# Tuning a nanobody against methyl-accepting chemotaxis protein 4

The target is bacterial methyl-accepting chemotaxis protein 4, possibly just one domain of it. The site is a largely hydrophobic helical surface, bordered by charged residues and adjoining loops.

Target sequence: METAVSLLAAIHARQQKGEMSAEKAKELAAGLLRELRYGKEGYFWADTTEGVNVVLYGRKDTEGRNRLADKDAKGVFYVKEFLARGKTGGYVEYLFTKKGQTAPLPKRSYVLLFKPFGWVVGTGYYR

Starting nanobody (VHH): QVQLQESGGGLVQPGGSLRLSCAASGDISDFLFMGWYRQSPGKQRELVATILDANKITHVYSVKGRFTISRENAKNAWYLQMNSLKPEDTGVYYCHALSVPEGNSWGQGTQVTVSS

Numbering runs sequentially along each chain, not by an antibody scheme. Every structure and outcome here comes from computation, with no assay behind it. Each round makes replacements in the nanobody and compares the result with the incumbent, the best design so far.

## Round 1: isoleucine in place of Leu32

The nanobody's Leu32, in CDR1, rests against target Ala10, Ile11 and Arg14. With isoleucine, predicted binding is about the same, and the incumbent stays. Ile32 keeps only the Arg14 contact, while binder Phe31 and Asp53 gain contacts with that arginine, perhaps compensating.

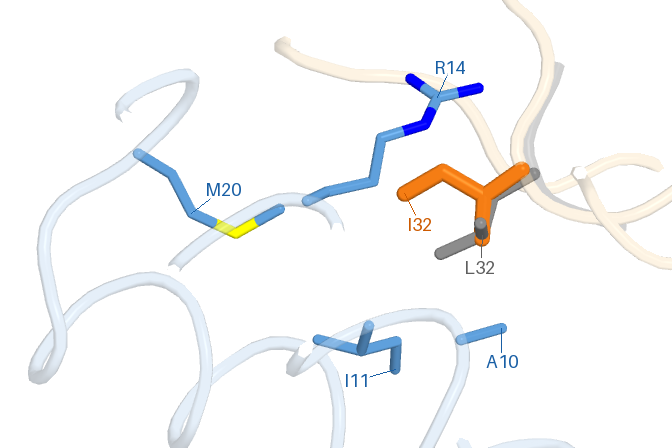
Isoleucine in place of Leu32 near target Ala10, Ile11, Arg14 and Met20, with the old side chain gray, the new one orange and target residues blue. Throughout, dashed lines are the polar contacts of just the one model drawn; the description keeps to bonds found in a majority of the models.

## Round 2: tryptophan in place of Leu32, tyrosine in place of His96

Binder Leu32 touches target Ala10, Ile11 and Arg14, while His96 in CDR3 grazes the target's own Leu32. The pair comes out far behind in the prediction, with no reliable docking. Crowding by the larger rings is plausible, but neither replacement can be blamed individually.

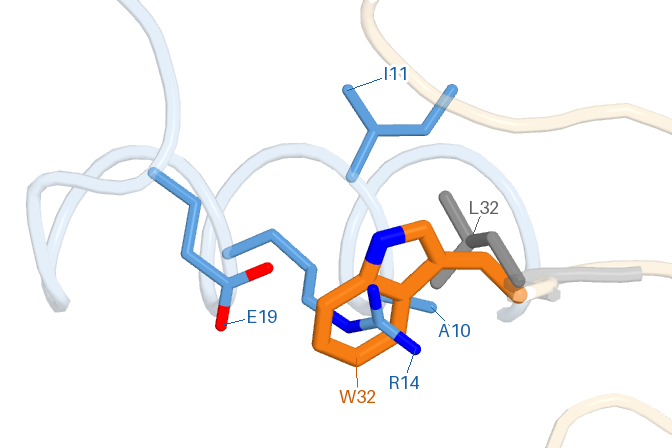
Tryptophan in place of Leu32, overlaid on the earlier pose beside target Ala10, Ile11, Arg14 and Glu19.

## Round 3: leucine in place of Phe31, glutamine in place of Gly103

Phe31 in CDR1 only brushes target Arg14, and Gly103 in CDR3 brushes target Leu28. Predicted binding is weaker. The variant has no dependable pose, so contacts cannot tell us which replacement is responsible.

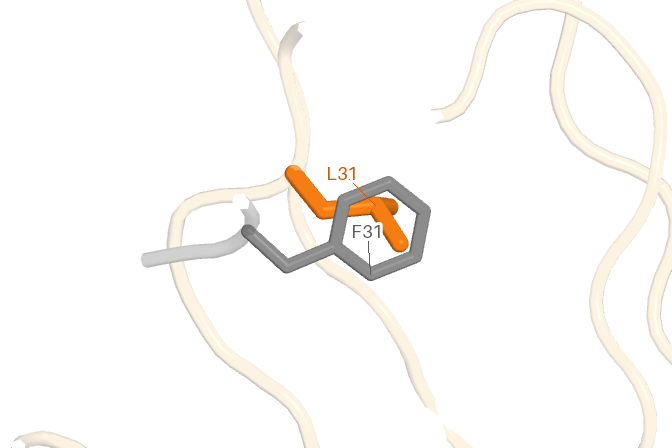
Leucine in place of Phe31, overlaid on the earlier pose, with no target residue close enough to draw.

## Round 4: asparagine in place of Thr58

Thr58 in CDR2 leans on target Thr3. The prediction comes out level, so the incumbent remains. Asn58 hardly reaches Thr3, suggesting that this contact contributes little.

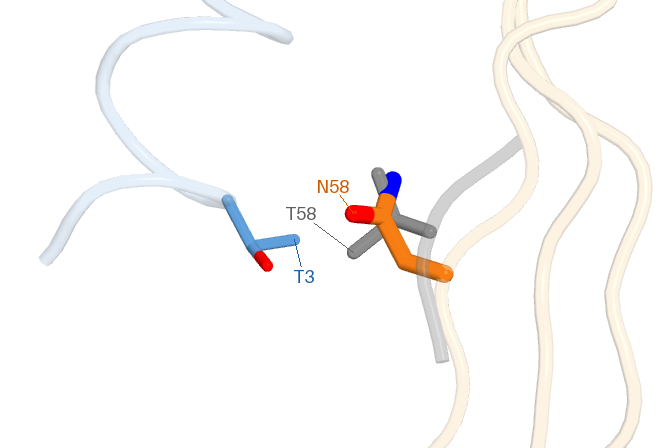
Asparagine in place of Thr58, shown with target Thr3.

## Round 5: phenylalanine in place of Leu32

Here binder Leu32, lying against target Ala10, Ile11 and Arg14, is changed alone. The variant comes out behind in the prediction and finds no convincing pose. Since isoleucine is tolerated, a rigid aromatic ring probably fits this space less well than a smaller aliphatic group.

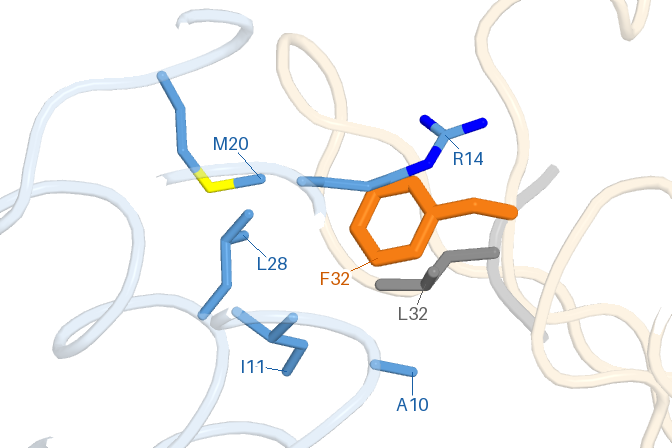
Phenylalanine in place of Leu32, with target Ala10, Ile11, Arg14, Met20 and Leu28.

## Round 6: serine in place of Thr58

This replacement removes a methyl group from Thr58, the neighbor of target Thr3. Predicted binding is essentially unchanged. Ser58 hydrogen-bonds to Thr3, but a bond at an exposed edge probably offers little over one to water. Threonine stays.

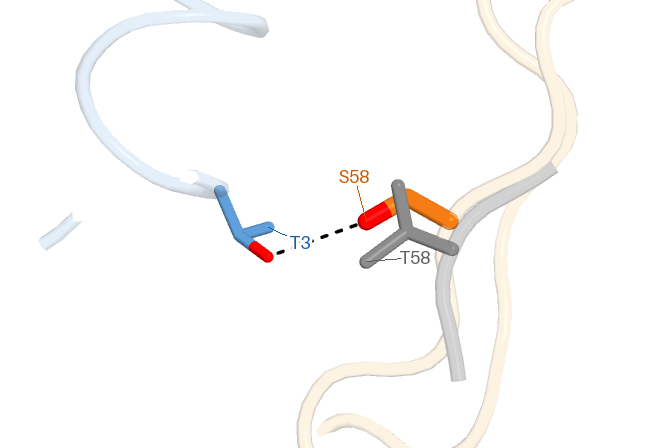
Serine in place of Thr58, beside target Thr3.

## Round 7: glutamine in place of Leu52

Leu52 in CDR2 sits against target Leu7. The variant ties with the incumbent in the prediction and is not kept. Gln52 still contacts Leu7 and adds a hydrogen bond to target Ser6, which may offset the loss of hydrophobic character.

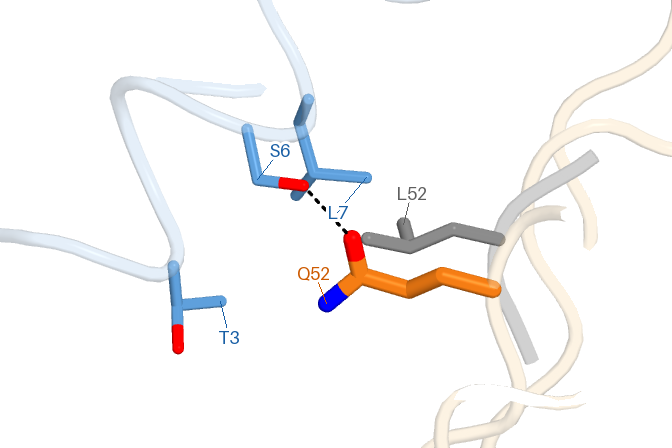
Glutamine in place of Leu52, with target Thr3, Ser6 and Leu7.

## Round 8: asparagine in place of Asp30, tyrosine in place of Phe31

In CDR1, Asp30 makes a backbone hydrogen bond to target Arg14, which Phe31 skims. Predicted binding holds steady, and the incumbent stands. Both contacts persist, consistent with neither relying much on these side chains.

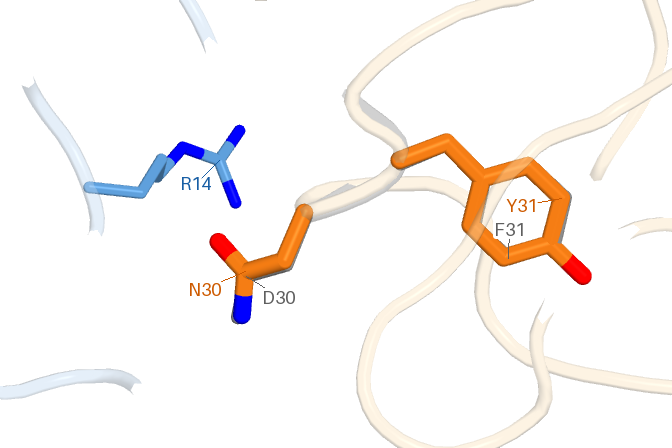
Asparagine in place of Asp30 and tyrosine in place of Phe31, with target Arg14.

## Round 9: glutamate in place of Asn104

Asn104 in CDR3 lightly touches target Leu28, Gly31 and Leu32. Glutamate comes out behind in the prediction, without a trustworthy pose. A longer, charged side chain may be hard to accommodate against this nonpolar stretch of helix.

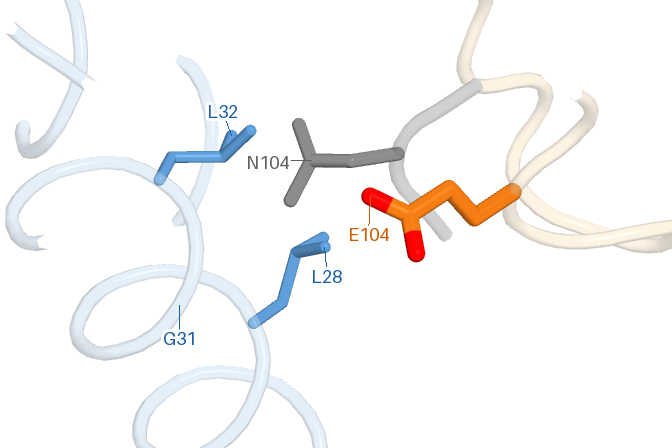
Glutamate in place of Asn104, near target Leu28, Gly31 and Leu32.

## Round 10: isoleucine in place of Phe33, asparagine in place of Thr58

Phe33 in CDR1 covers target Leu7, Ala10, Ile11 and Leu32, while Thr58 meets target Thr3. The pair comes out ahead in the prediction and becomes the incumbent.

Ile33 contacts Leu7, Asn58 has no consistent partner, and binder Phe31 gains a backbone hydrogen bond to target Arg14. Because Asn58 alone is neutral in round 4, Ile33 is the likelier cause. Its smaller side chain may let CDR1 settle better against the helix, despite touching less of it.

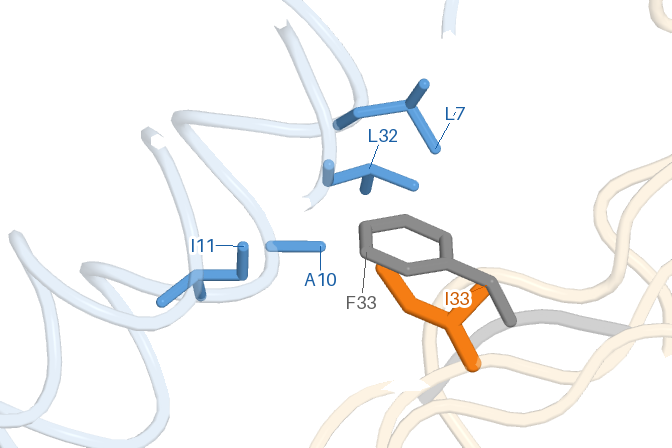
Isoleucine in place of Phe33, with target Leu7, Ala10, Ile11 and Leu32.

## Round 11: leucine in place of Phe31

In the incumbent, Phe31 hydrogen-bonds through its backbone to target Arg14. Predicted binding is stronger with leucine, which is carried forward.

Leu31 only grazes Arg14, but binder Asp30 trades its backbone bond to that arginine for a salt bridge, so the benefit may be indirect. The result casts suspicion on Gln103 in round 3, although the background has since changed.

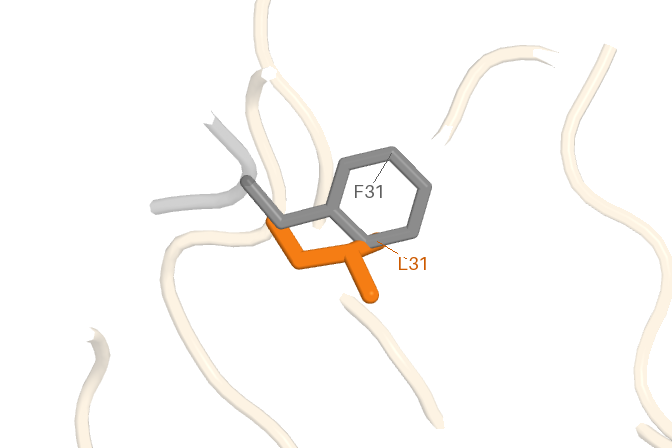
Leucine in place of Phe31, with no target residue near enough to draw.

## Round 12: methionine in place of Leu52, isoleucine in place of Asp53

These CDR2 neighbors do different jobs: Leu52 contacts target Leu7, and Asp53 forms a salt bridge with target Arg14. Predicted binding is much weaker, and no credible pose emerges. Losing the salt bridge is a reasonable suspect, as position 52 tolerates glutamine, but neither replacement is tested alone.

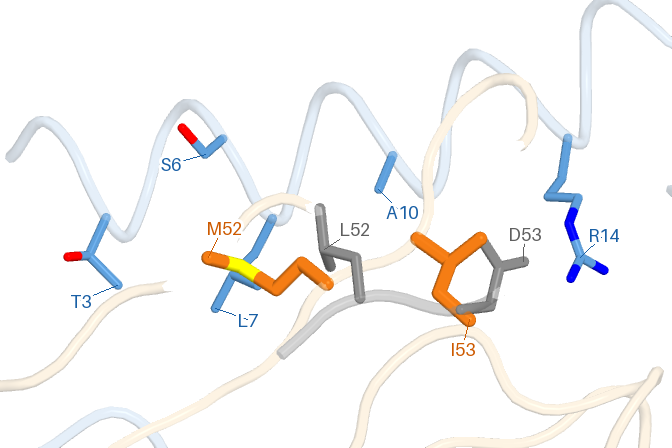
Methionine in place of Leu52 and isoleucine in place of Asp53, overlaid on the earlier pose near target Ser6, Leu7, Ala10 and Arg14.

## Round 13: asparagine in place of Pro101

Pro101 in CDR3 makes a backbone hydrogen bond to target Lys24. Asparagine comes out far ahead in the prediction, giving a new incumbent.

Asn101 itself holds no lasting contact. In CDR1, however, Leu31 and Leu32 both gain backbone hydrogen bonds to target Arg14, and Leu32 shifts from target Ile11 to Met20. The Asp30 salt bridge disappears. Removing proline's constraint may let the neighboring loops seat better.

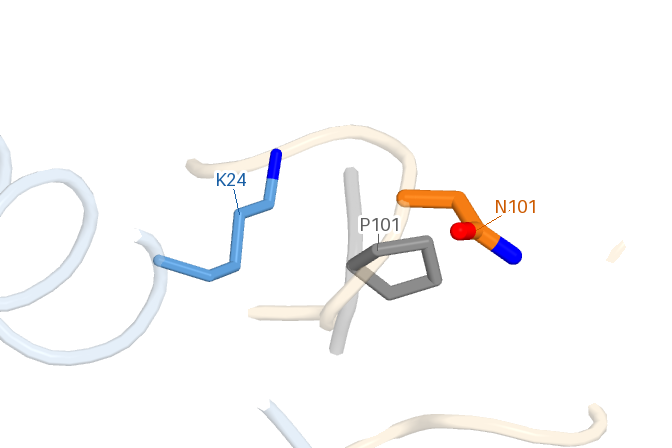
Asparagine in place of Pro101, shown with target Lys24.

## Round 14: isoleucine in place of Leu98

Leu98 in CDR3 lies against target Ile11 and Leu28. Predicted binding is weaker with its isomer, so leucine stays. Ile98 contacts target Leu32 instead, and binder Leu32 loses its backbone bond to target Arg14. Branching closer to the backbone probably prevents the side chain from bridging the same two residues.

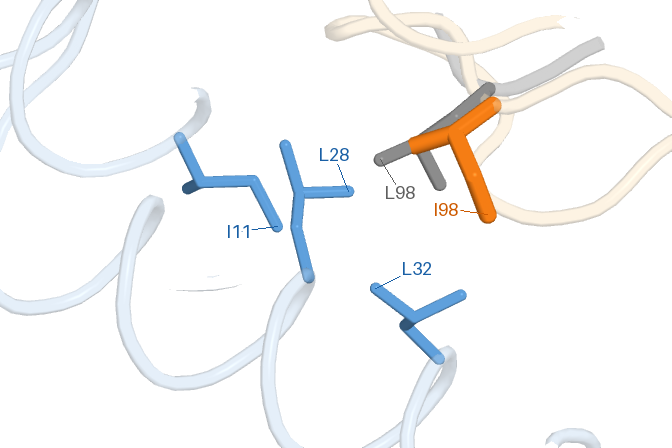
Isoleucine in place of Leu98, among target Ile11, Leu28 and Leu32.

## Round 15: glutamine in place of Leu32

Binder Leu32 now nestles against target Arg14 and Met20, with a backbone hydrogen bond to the arginine. Glutamine comes out behind in the prediction.

Gln32 keeps that bond, adds another to Arg14 and touches target Leu28. However, the Met20 contact goes, as do binder Leu31's bond to Arg14 and Ile33's contact with target Leu7. The extra hydrogen bond apparently cannot repay the lost hydrophobic fit.

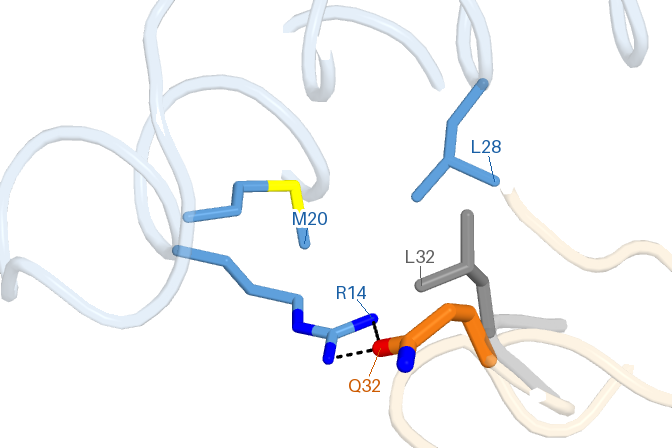
Glutamine in place of Leu32 near target Arg14, Met20 and Leu28, with the old binder overlaid on the new pose.

## Round 16: aspartate in place of Gly103

Gly103 makes only glancing contact with target Leu28. Predicted binding is weaker with aspartate, and the incumbent holds. Asp103 also just skims Leu28, while binder Leu32 loses its backbone bond to target Arg14. Local contacts explain little, but a need for glycine's flexibility would fit both this round and round 3.

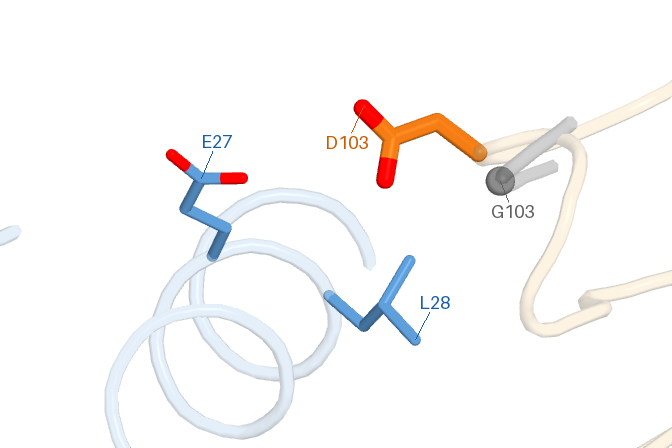
Aspartate in place of Gly103, near target Glu27 and Leu28.

## Round 17: methionine in place of Leu31, arginine in place of Leu32

Both binder leucines make backbone hydrogen bonds to target Arg14, and Leu32 also rests on that arginine and target Met20. The pair comes out far behind in the prediction.

Met31 has no stable contact, Arg32 lies against target Leu28, and both backbone bonds vanish. Placing a positive charge near Arg14 may be the trouble, though methionine's share is unknown.

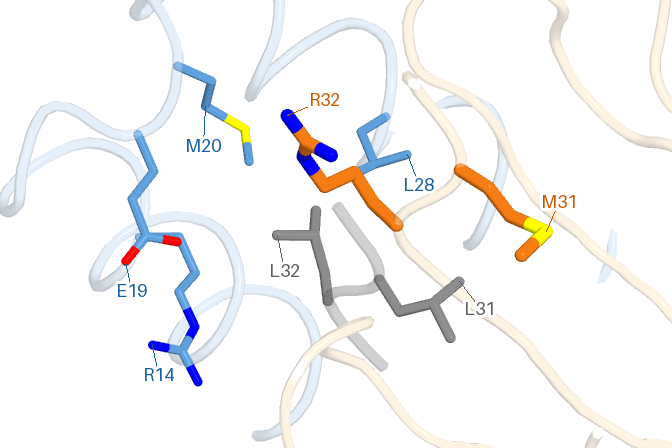
Methionine in place of Leu31 and arginine in place of Leu32, with target Arg14, Glu19, Met20 and Leu28.

## The resulting design

The best design is the incumbent from round 13, carrying Leu31, Ile33, Asn58 and Asn101. Its predicted binding is much stronger than the starting nanobody's, and its interface is modelled with confidence.

Final sequence: QVQLQESGGGLVQPGGSLRLSCAASGDISDLLIMGWYRQSPGKQRELVATILDANKINHVYSVKGRFTISRENAKNAWYLQMNSLKPEDTGVYYCHALSVNEGNSWGQGTQVTVSS

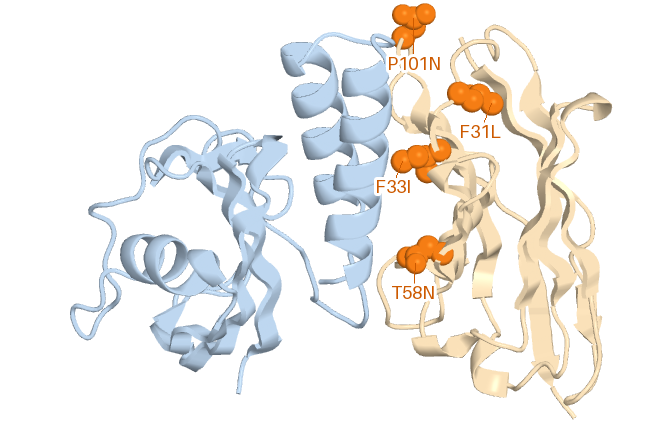
The whole final complex, with the target pale blue, the binder pale orange and side chains that differ from the start as orange spheres.

## What this target wants from a binder

The predictions favor medium-sized aliphatic side chains on the helical surface: binder Leu32 against target Arg14 and Met20, Ile33 against Leu7 and Ile11, and Leu98 across Ile11 and Leu28. They also favor backbone hydrogen bonds from binder positions 31 and 32 to target Arg14, with leucine over phenylalanine at 31. In CDR3, they prefer asparagine to proline at 101, glycine at 103, and asparagine at 104, which hydrogen-bonds to the backbone of target Gly31.

The framework supplies the other part of the modelled interface, though no round replaces it. Binder Gln44 hydrogen-bonds to the target's backbone at Tyr38, Gly39 and Gly42, Leu47 rests on target Leu36, and Arg45 and Trp106 meet target Glu35 through a salt bridge and packing, respectively.

Binder positions 52 and 58 tolerate the polar replacements tried. The predictions argue against phenylalanine or glutamine at 32, isoleucine at 98, and acidic residues at 103 or 104. Tryptophan or arginine at 32 and removal of Asp53 also look risky, though each is seen only alongside another replacement.